The target is the bacterial flagellar secretion chaperone FliS: MQNPQEVYMKKWLETASPVEIVIALYEKMESLLKDIVEMYEKEGENRDTKKEVELANRVSEILYYLKGTLDMKRGGEVAKNLNQFYGICISQLSKAMAEKNLELYKDLLKAIGEMKDAWQEVRKKTG

The starting binder is a nanobody, numbered sequentially along its chain: QVQLVESGGGLVQAGGSLRLSCTASGRTSGIYAMAWFRQAPGKEREFLATVYFILEETYYMDSVKGRFTISRDKGKNTVYLQMDSLKPEDTAVYYCTATANVYTPKTYWGQGTQVTVSS

All structures, and all verdicts on whether binding rises, falls or holds, are computed rather than measured.

## Candidate 1

We begin with Ala35Val in CDR1, plus Thr99Val and Val102Ile in CDR3. Ala35 packs against the target's Trp12, which Thr99 grazes, while Val102 meets the target's Ile21, Val22 and Tyr65.

For these mutations, the model expects binding to rise, so this becomes the reference, the design that later candidates must beat. The pose shifts: Ile102 keeps the old contacts, Val99 rests on the target's Thr15, and Val35 brushes its Glu14 and Thr15. Added nonpolar bulk may fill the interface better, though no mutation can be credited alone.

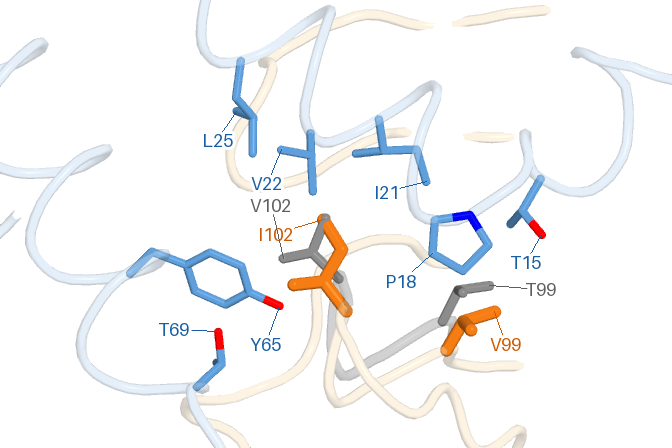
Val102Ile and Thr99Val near the target's Thr15, Ile21, Val22 and Tyr65, with old side chains gray, new ones orange and target residues blue. Here and below, any dashes link polar atoms that lie close in one sampled model; the text counts only contacts that most of the models share.

## Candidate 2

Next come Ser29Thr and Gly30Pro in CDR1, with Tyr59Pro in CDR2. Ser29 grazes the target's Tyr65, Gly30 makes a backbone hydrogen bond to it, and Tyr59 lies against the target's Trp12.

The combination greatly weakens predicted binding, and no reliable pose emerges. Proline restricts the backbone and lacks an amide hydrogen, so either proline could distort the binding surface.

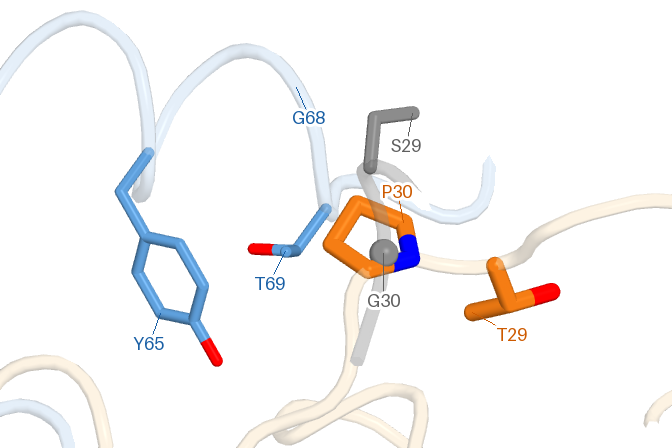
Gly30Pro and Ser29Thr beside the target's Tyr65, Gly68 and Thr69.

## Candidate 3

Tyr52Met in CDR2 joins Tyr103His and Pro105Asp in CDR3. On the target, Tyr52 touches Trp12 and Ile21 and hydrogen-bonds to the Ala16 backbone. Tyr103 bonds to the Leu66 backbone amid Leu66, Thr69, Leu70 and Trp119, and Pro105 meets Pro18.

For this binder, the set is predicted to hinder binding. In a different pose, Met52 meets the target's Glu61, Ile62 and Tyr65, while His103 and Asp105 find no steady partners. These more polar residues probably suit the largely hydrophobic surface poorly.

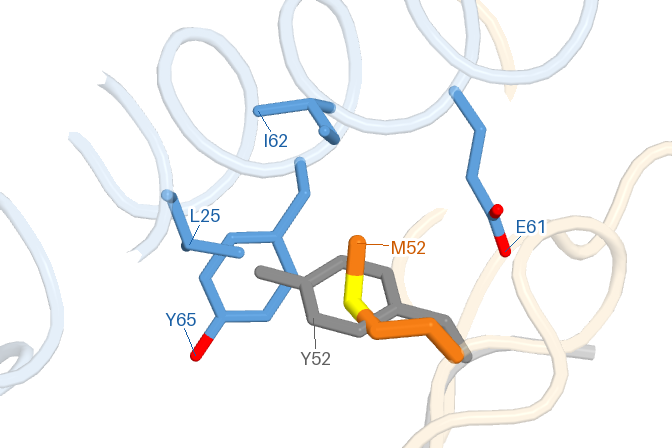
Tyr52Met by the target's Glu61, Ile62 and Tyr65, with the old binder laid onto the new pose.

## Candidate 4

Tyr52Arg alone replaces the ring that lies against the target's Trp12 and Ile21.

The binder with Tyr52Arg is expected to underperform the reference badly. The pose shifts, and Arg52 hydrogen-bonds to the backbone of the target's Glu14 and Thr15. It touches Thr15 and Ile21 but leaves Trp12. New hydrogen bonds apparently cannot make up for the aromatic packing.

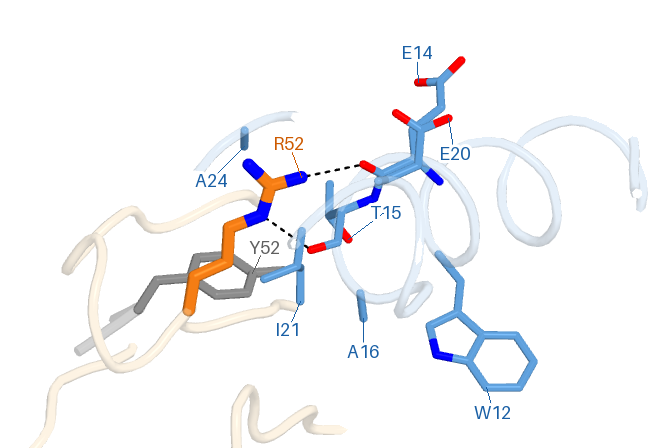
Tyr52Arg among the target's Trp12, Glu14, Thr15 and Ile21.

## Candidate 5

The mutations are Ser29Trp, Tyr32Val and Val99Gln. Ser29 skims the target's Tyr65, Tyr32 in CDR1 contacts its Ile21, and Val99 its Thr15.

Judged against the reference, this variant's modelled hold is looser. Trp29 reaches the target's Tyr65 and Thr69, and Val32 retains Ile21, but Gln99 only brushes Thr15, Ala16 and Ile21. Poorer packing at binder position 99, or the lost ring at 32, may outweigh the gain.

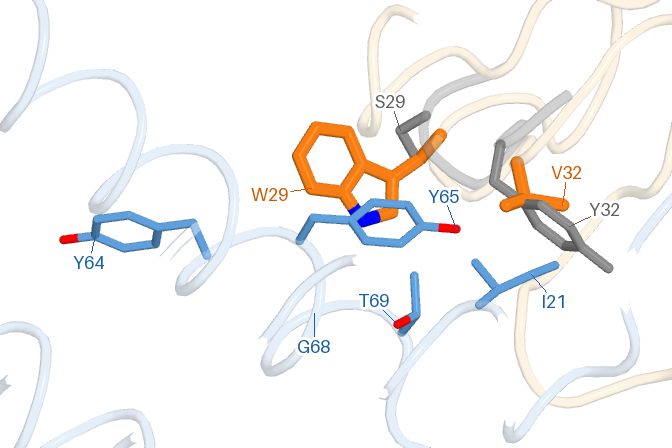
Ser29Trp and Tyr32Val near the target's Ile21, Tyr65 and Thr69.

## Candidate 6

Consider Tyr32Met, Tyr52Met and Glu56Leu. Both tyrosines contact the target's Ile21. Glu56, in CDR2, forms a salt bridge with the target's Arg58, although the like-charged Glu61 is close.

If these are introduced, the computed verdict is severe impairment, with no dependable pose. Removing both rings and the charge pair plausibly costs more than escaping Glu61 saves.

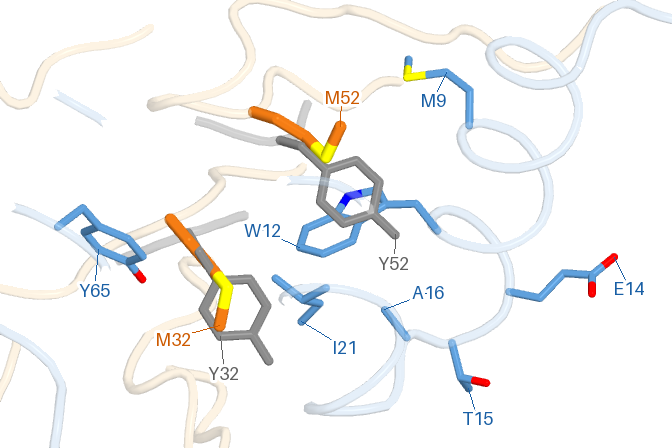
Tyr52Met and Tyr32Met with the target's Trp12, Ile21 and Tyr65.

## Candidate 7

This candidate carries Ile31Tyr, Tyr52Asn and Leu55Trp. Ile31 in CDR1 grazes the target's Tyr65, Tyr52 covers its Trp12 and Ile21, and Leu55 in CDR2 fits against its Ala24 and Leu25.

The model expects binding to fall sharply and cannot place the binder confidently. Asparagine offers little nonpolar surface, and tryptophan may be too large for leucine's place.

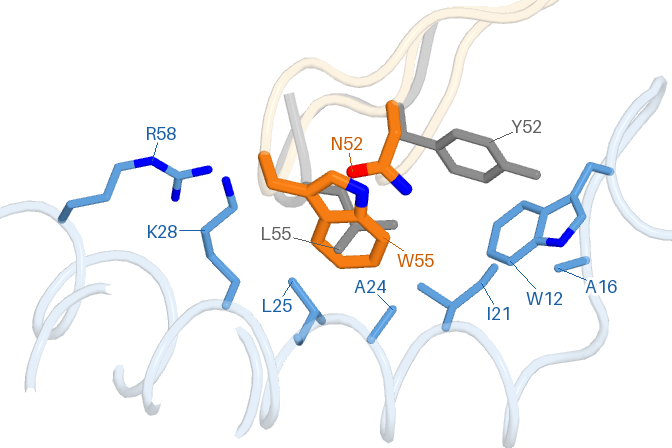
Leu55Trp and Tyr52Asn, laid onto the reference pose, near the target's Trp12, Ile21, Ala24 and Leu25.

## Candidate 8

Now take Ser29Thr, Tyr32Phe and Ile54Val. Ser29 skims the target's Tyr65 and Tyr32 meets its Ile21. Ile54, in CDR2, nestles among the target's Leu25, Ile62 and Tyr65 and makes a backbone hydrogen bond to Arg58.

These conservative mutations greatly weaken predicted binding. Phe32 adds contact with the target's Tyr65, and Val54 keeps its packing partners but loses the bond to Arg58. The binder's Thr50 and Tyr52 also lose hydrogen bonds to the target backbone, suggesting that small changes can unsettle the wider fit.

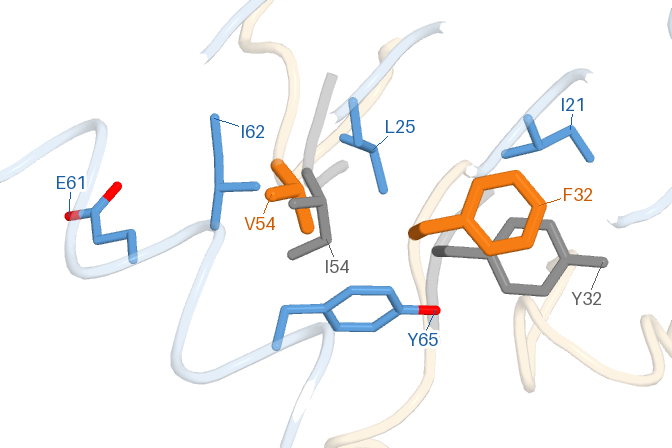
Ile54Val and Tyr32Phe against the target's Ile21, Leu25, Ile62 and Tyr65.

## Candidate 9

Thr107Met changes a CDR3 residue that has no steady target contact.

For this binder, Thr107Met is predicted to help binding, and it joins the reference. Met107 packs against the target's Met9 and Trp12. The binder's Tyr32, Ala33 and Val35 also close onto Trp12, while its Phe47 and Thr50 let go of the target's Glu14. The longer, flexible side chain probably helps complete a hydrophobic enclosure around the tryptophan.

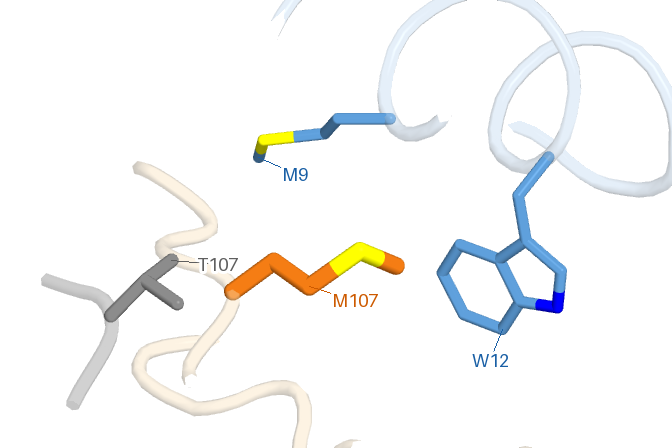
Thr107Met beside the target's Met9 and Trp12.

## Candidate 10

Here we combine Tyr32Gly, Glu56Ser and Tyr103Lys. Tyr32 now touches the target's Trp12 and Tyr65, Glu56 pairs with its Arg58, and Tyr103 sits among its Leu66, Thr69, Leu70 and Trp119.

This binder is expected to fall far short of the reference, and its pose is uncertain. Lost aromatic packing, a lost salt bridge and a charge in nonpolar surroundings could all contribute.

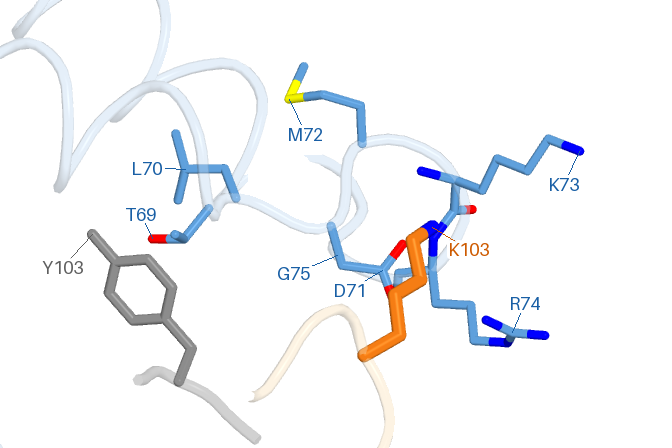
Tyr103Lys, laid onto the reference pose, near the target's Thr69 and Leu70.

## Candidate 11

Gly30Leu accompanies Thr50Glu and Ile54Glu. Gly30 bonds through its backbone to the target's Tyr65. Thr50, in CDR2, now packs and hydrogen-bonds with the target's Trp12, while Ile54 contacts its Leu25, Ile62 and Tyr65.

The modelled hold is much looser than the reference's, with no trustworthy pose. Burying carboxylates at hydrophobic sites is a likely cost, and Glu54 could also repel the target's Glu61.

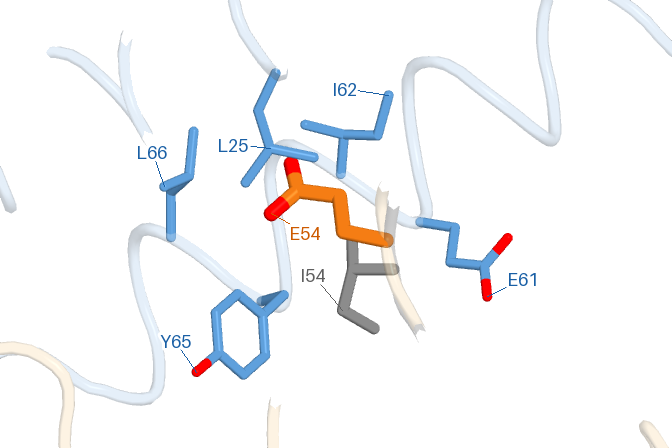
Ile54Glu, laid onto the reference pose, by the target's Leu25, Glu61, Ile62 and Tyr65.

## Candidate 12

Thr50Ser removes one methyl group from a residue that packs and hydrogen-bonds with the target's Trp12.

The computed verdict for binding is a large impairment. Ser50 keeps a hydroxyl yet makes no steady contact. The binder's Tyr32 and Ala33 lose Trp12 too, and its Glu44 loses a salt bridge with the target's Lys11. The methyl probably both packs and orients the hydroxyl.

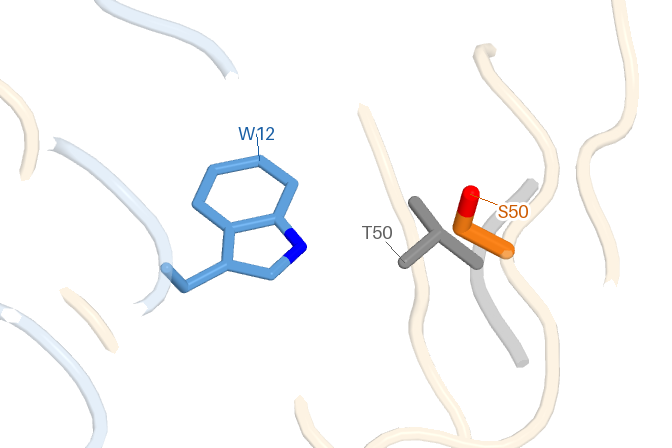
Thr50Ser next to the target's Trp12.

## Candidate 13

Ile54Val, Glu56Asp and Tyr103Asn each shorten a side chain. Ile54 meets the target's Leu25, Ile62 and Tyr65, Glu56 its Arg58, and Tyr103 the patch around its Leu66 and Trp119.

The model expects binding to drop steeply and finds no convincing pose. The shorter residues may fail to reach their partners, even though Asp56 preserves the charge.

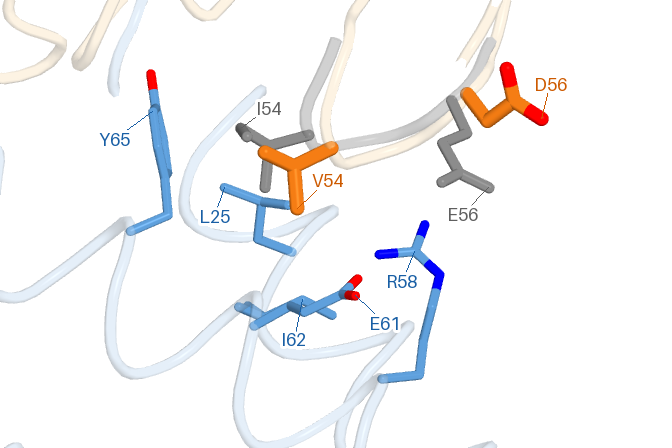
Ile54Val and Glu56Asp near the target's Leu25, Arg58 and Ile62.

## Candidate 14

Gly30Asn comes with Ala100Asp and Thr104Asn in CDR3. Gly30 has its backbone hydrogen bond to the target's Tyr65, whereas Ala100 and Thr104 lack steady contacts.

The set improves predicted binding and becomes the reference. Asn30 keeps the bond and adds packing against the target's Thr69. Asp100 and Asn104 make no steady contacts, and the binder's Glu44 loses its bridge to the target's Lys11. The added packing may help, but effects on loop shape cannot be excluded.

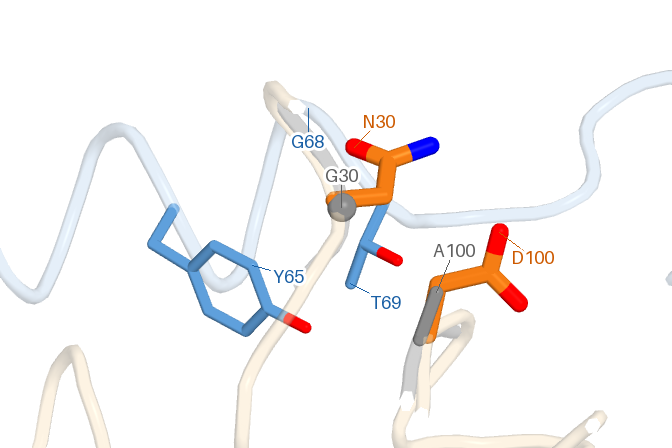
Gly30Asn and Ala100Asp, with the target's Tyr65, Gly68 and Thr69.

## Candidate 15

Asn30Trp, Ile31Thr and Val35Ile all fall in CDR1. Asn30 contacts the target's Tyr65 and Thr69, Ile31 grazes Tyr65, and Val35 rests on the target's Trp12.

For this binder, the trio is predicted to hinder binding greatly. Trp30 retains the backbone bond and spreads over the target's Tyr65, Gly68 and Thr69. Ile35 stays on Trp12, while Thr31 loses contact. These contacts do not explain so large a decline.

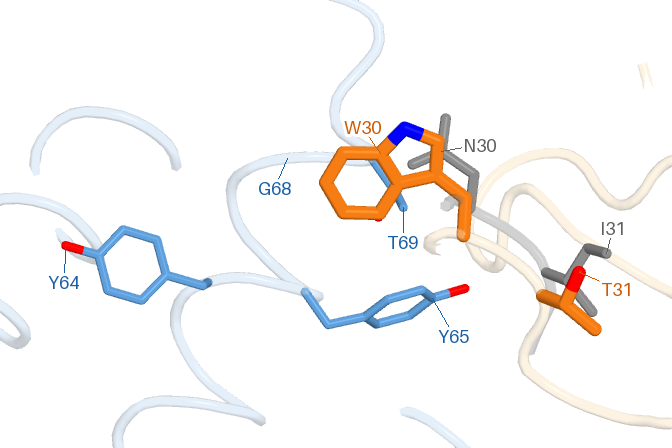
Asn30Trp and Ile31Thr near the target's Tyr65, Gly68 and Thr69.

## What the target asks of a binder

Candidate 14 is the best overall, with a confidently modelled interface and far better predicted binding than the start. It carries Gly30Asn, Ala35Val, Thr99Val, Ala100Asp, Val102Ile, Thr104Asn and Thr107Met.

Its sequence is: QVQLVESGGGLVQAGGSLRLSCTASGRTSNIYAMVWFRQAPGKEREFLATVYFILEETYYMDSVKGRFTISRDKGKNTVYLQMDSLKPEDTAVYYCTAVDNIYNPKMYWGQGTQVTVSS

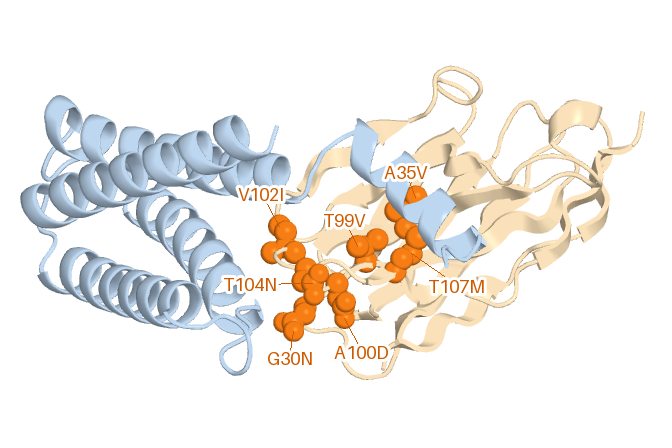
The final complex, with the target pale blue, the binder pale orange and side chains that differ from the start as orange spheres.

The predictions favor a close, mostly nonpolar enclosure of the target's Trp12. Single mutations give the clearest support to binder Thr50, with both methyl and hydroxyl, aromatic Tyr52 and long, hydrophobic Met107. Tyr32, Val35 and Val99 add to that enclosure.

Elsewhere the evidence comes from grouped mutations and is less certain. It favors aliphatic binder residues at 54, 55 and 102, facing the target's Ile21, Val22, Leu25, Ile62 and Tyr65. It also favors Tyr103 against the target's Leu66 and Trp119, Glu56 paired with the target's Arg58, and a modest asparagine at binder position 30.

The predictions argue against placing charges on these hydrophobic patches, trimming well-seated side chains and putting prolines at backbone contacts. Extra bulk appears most useful where an idle residue can reach nearby nonpolar surface.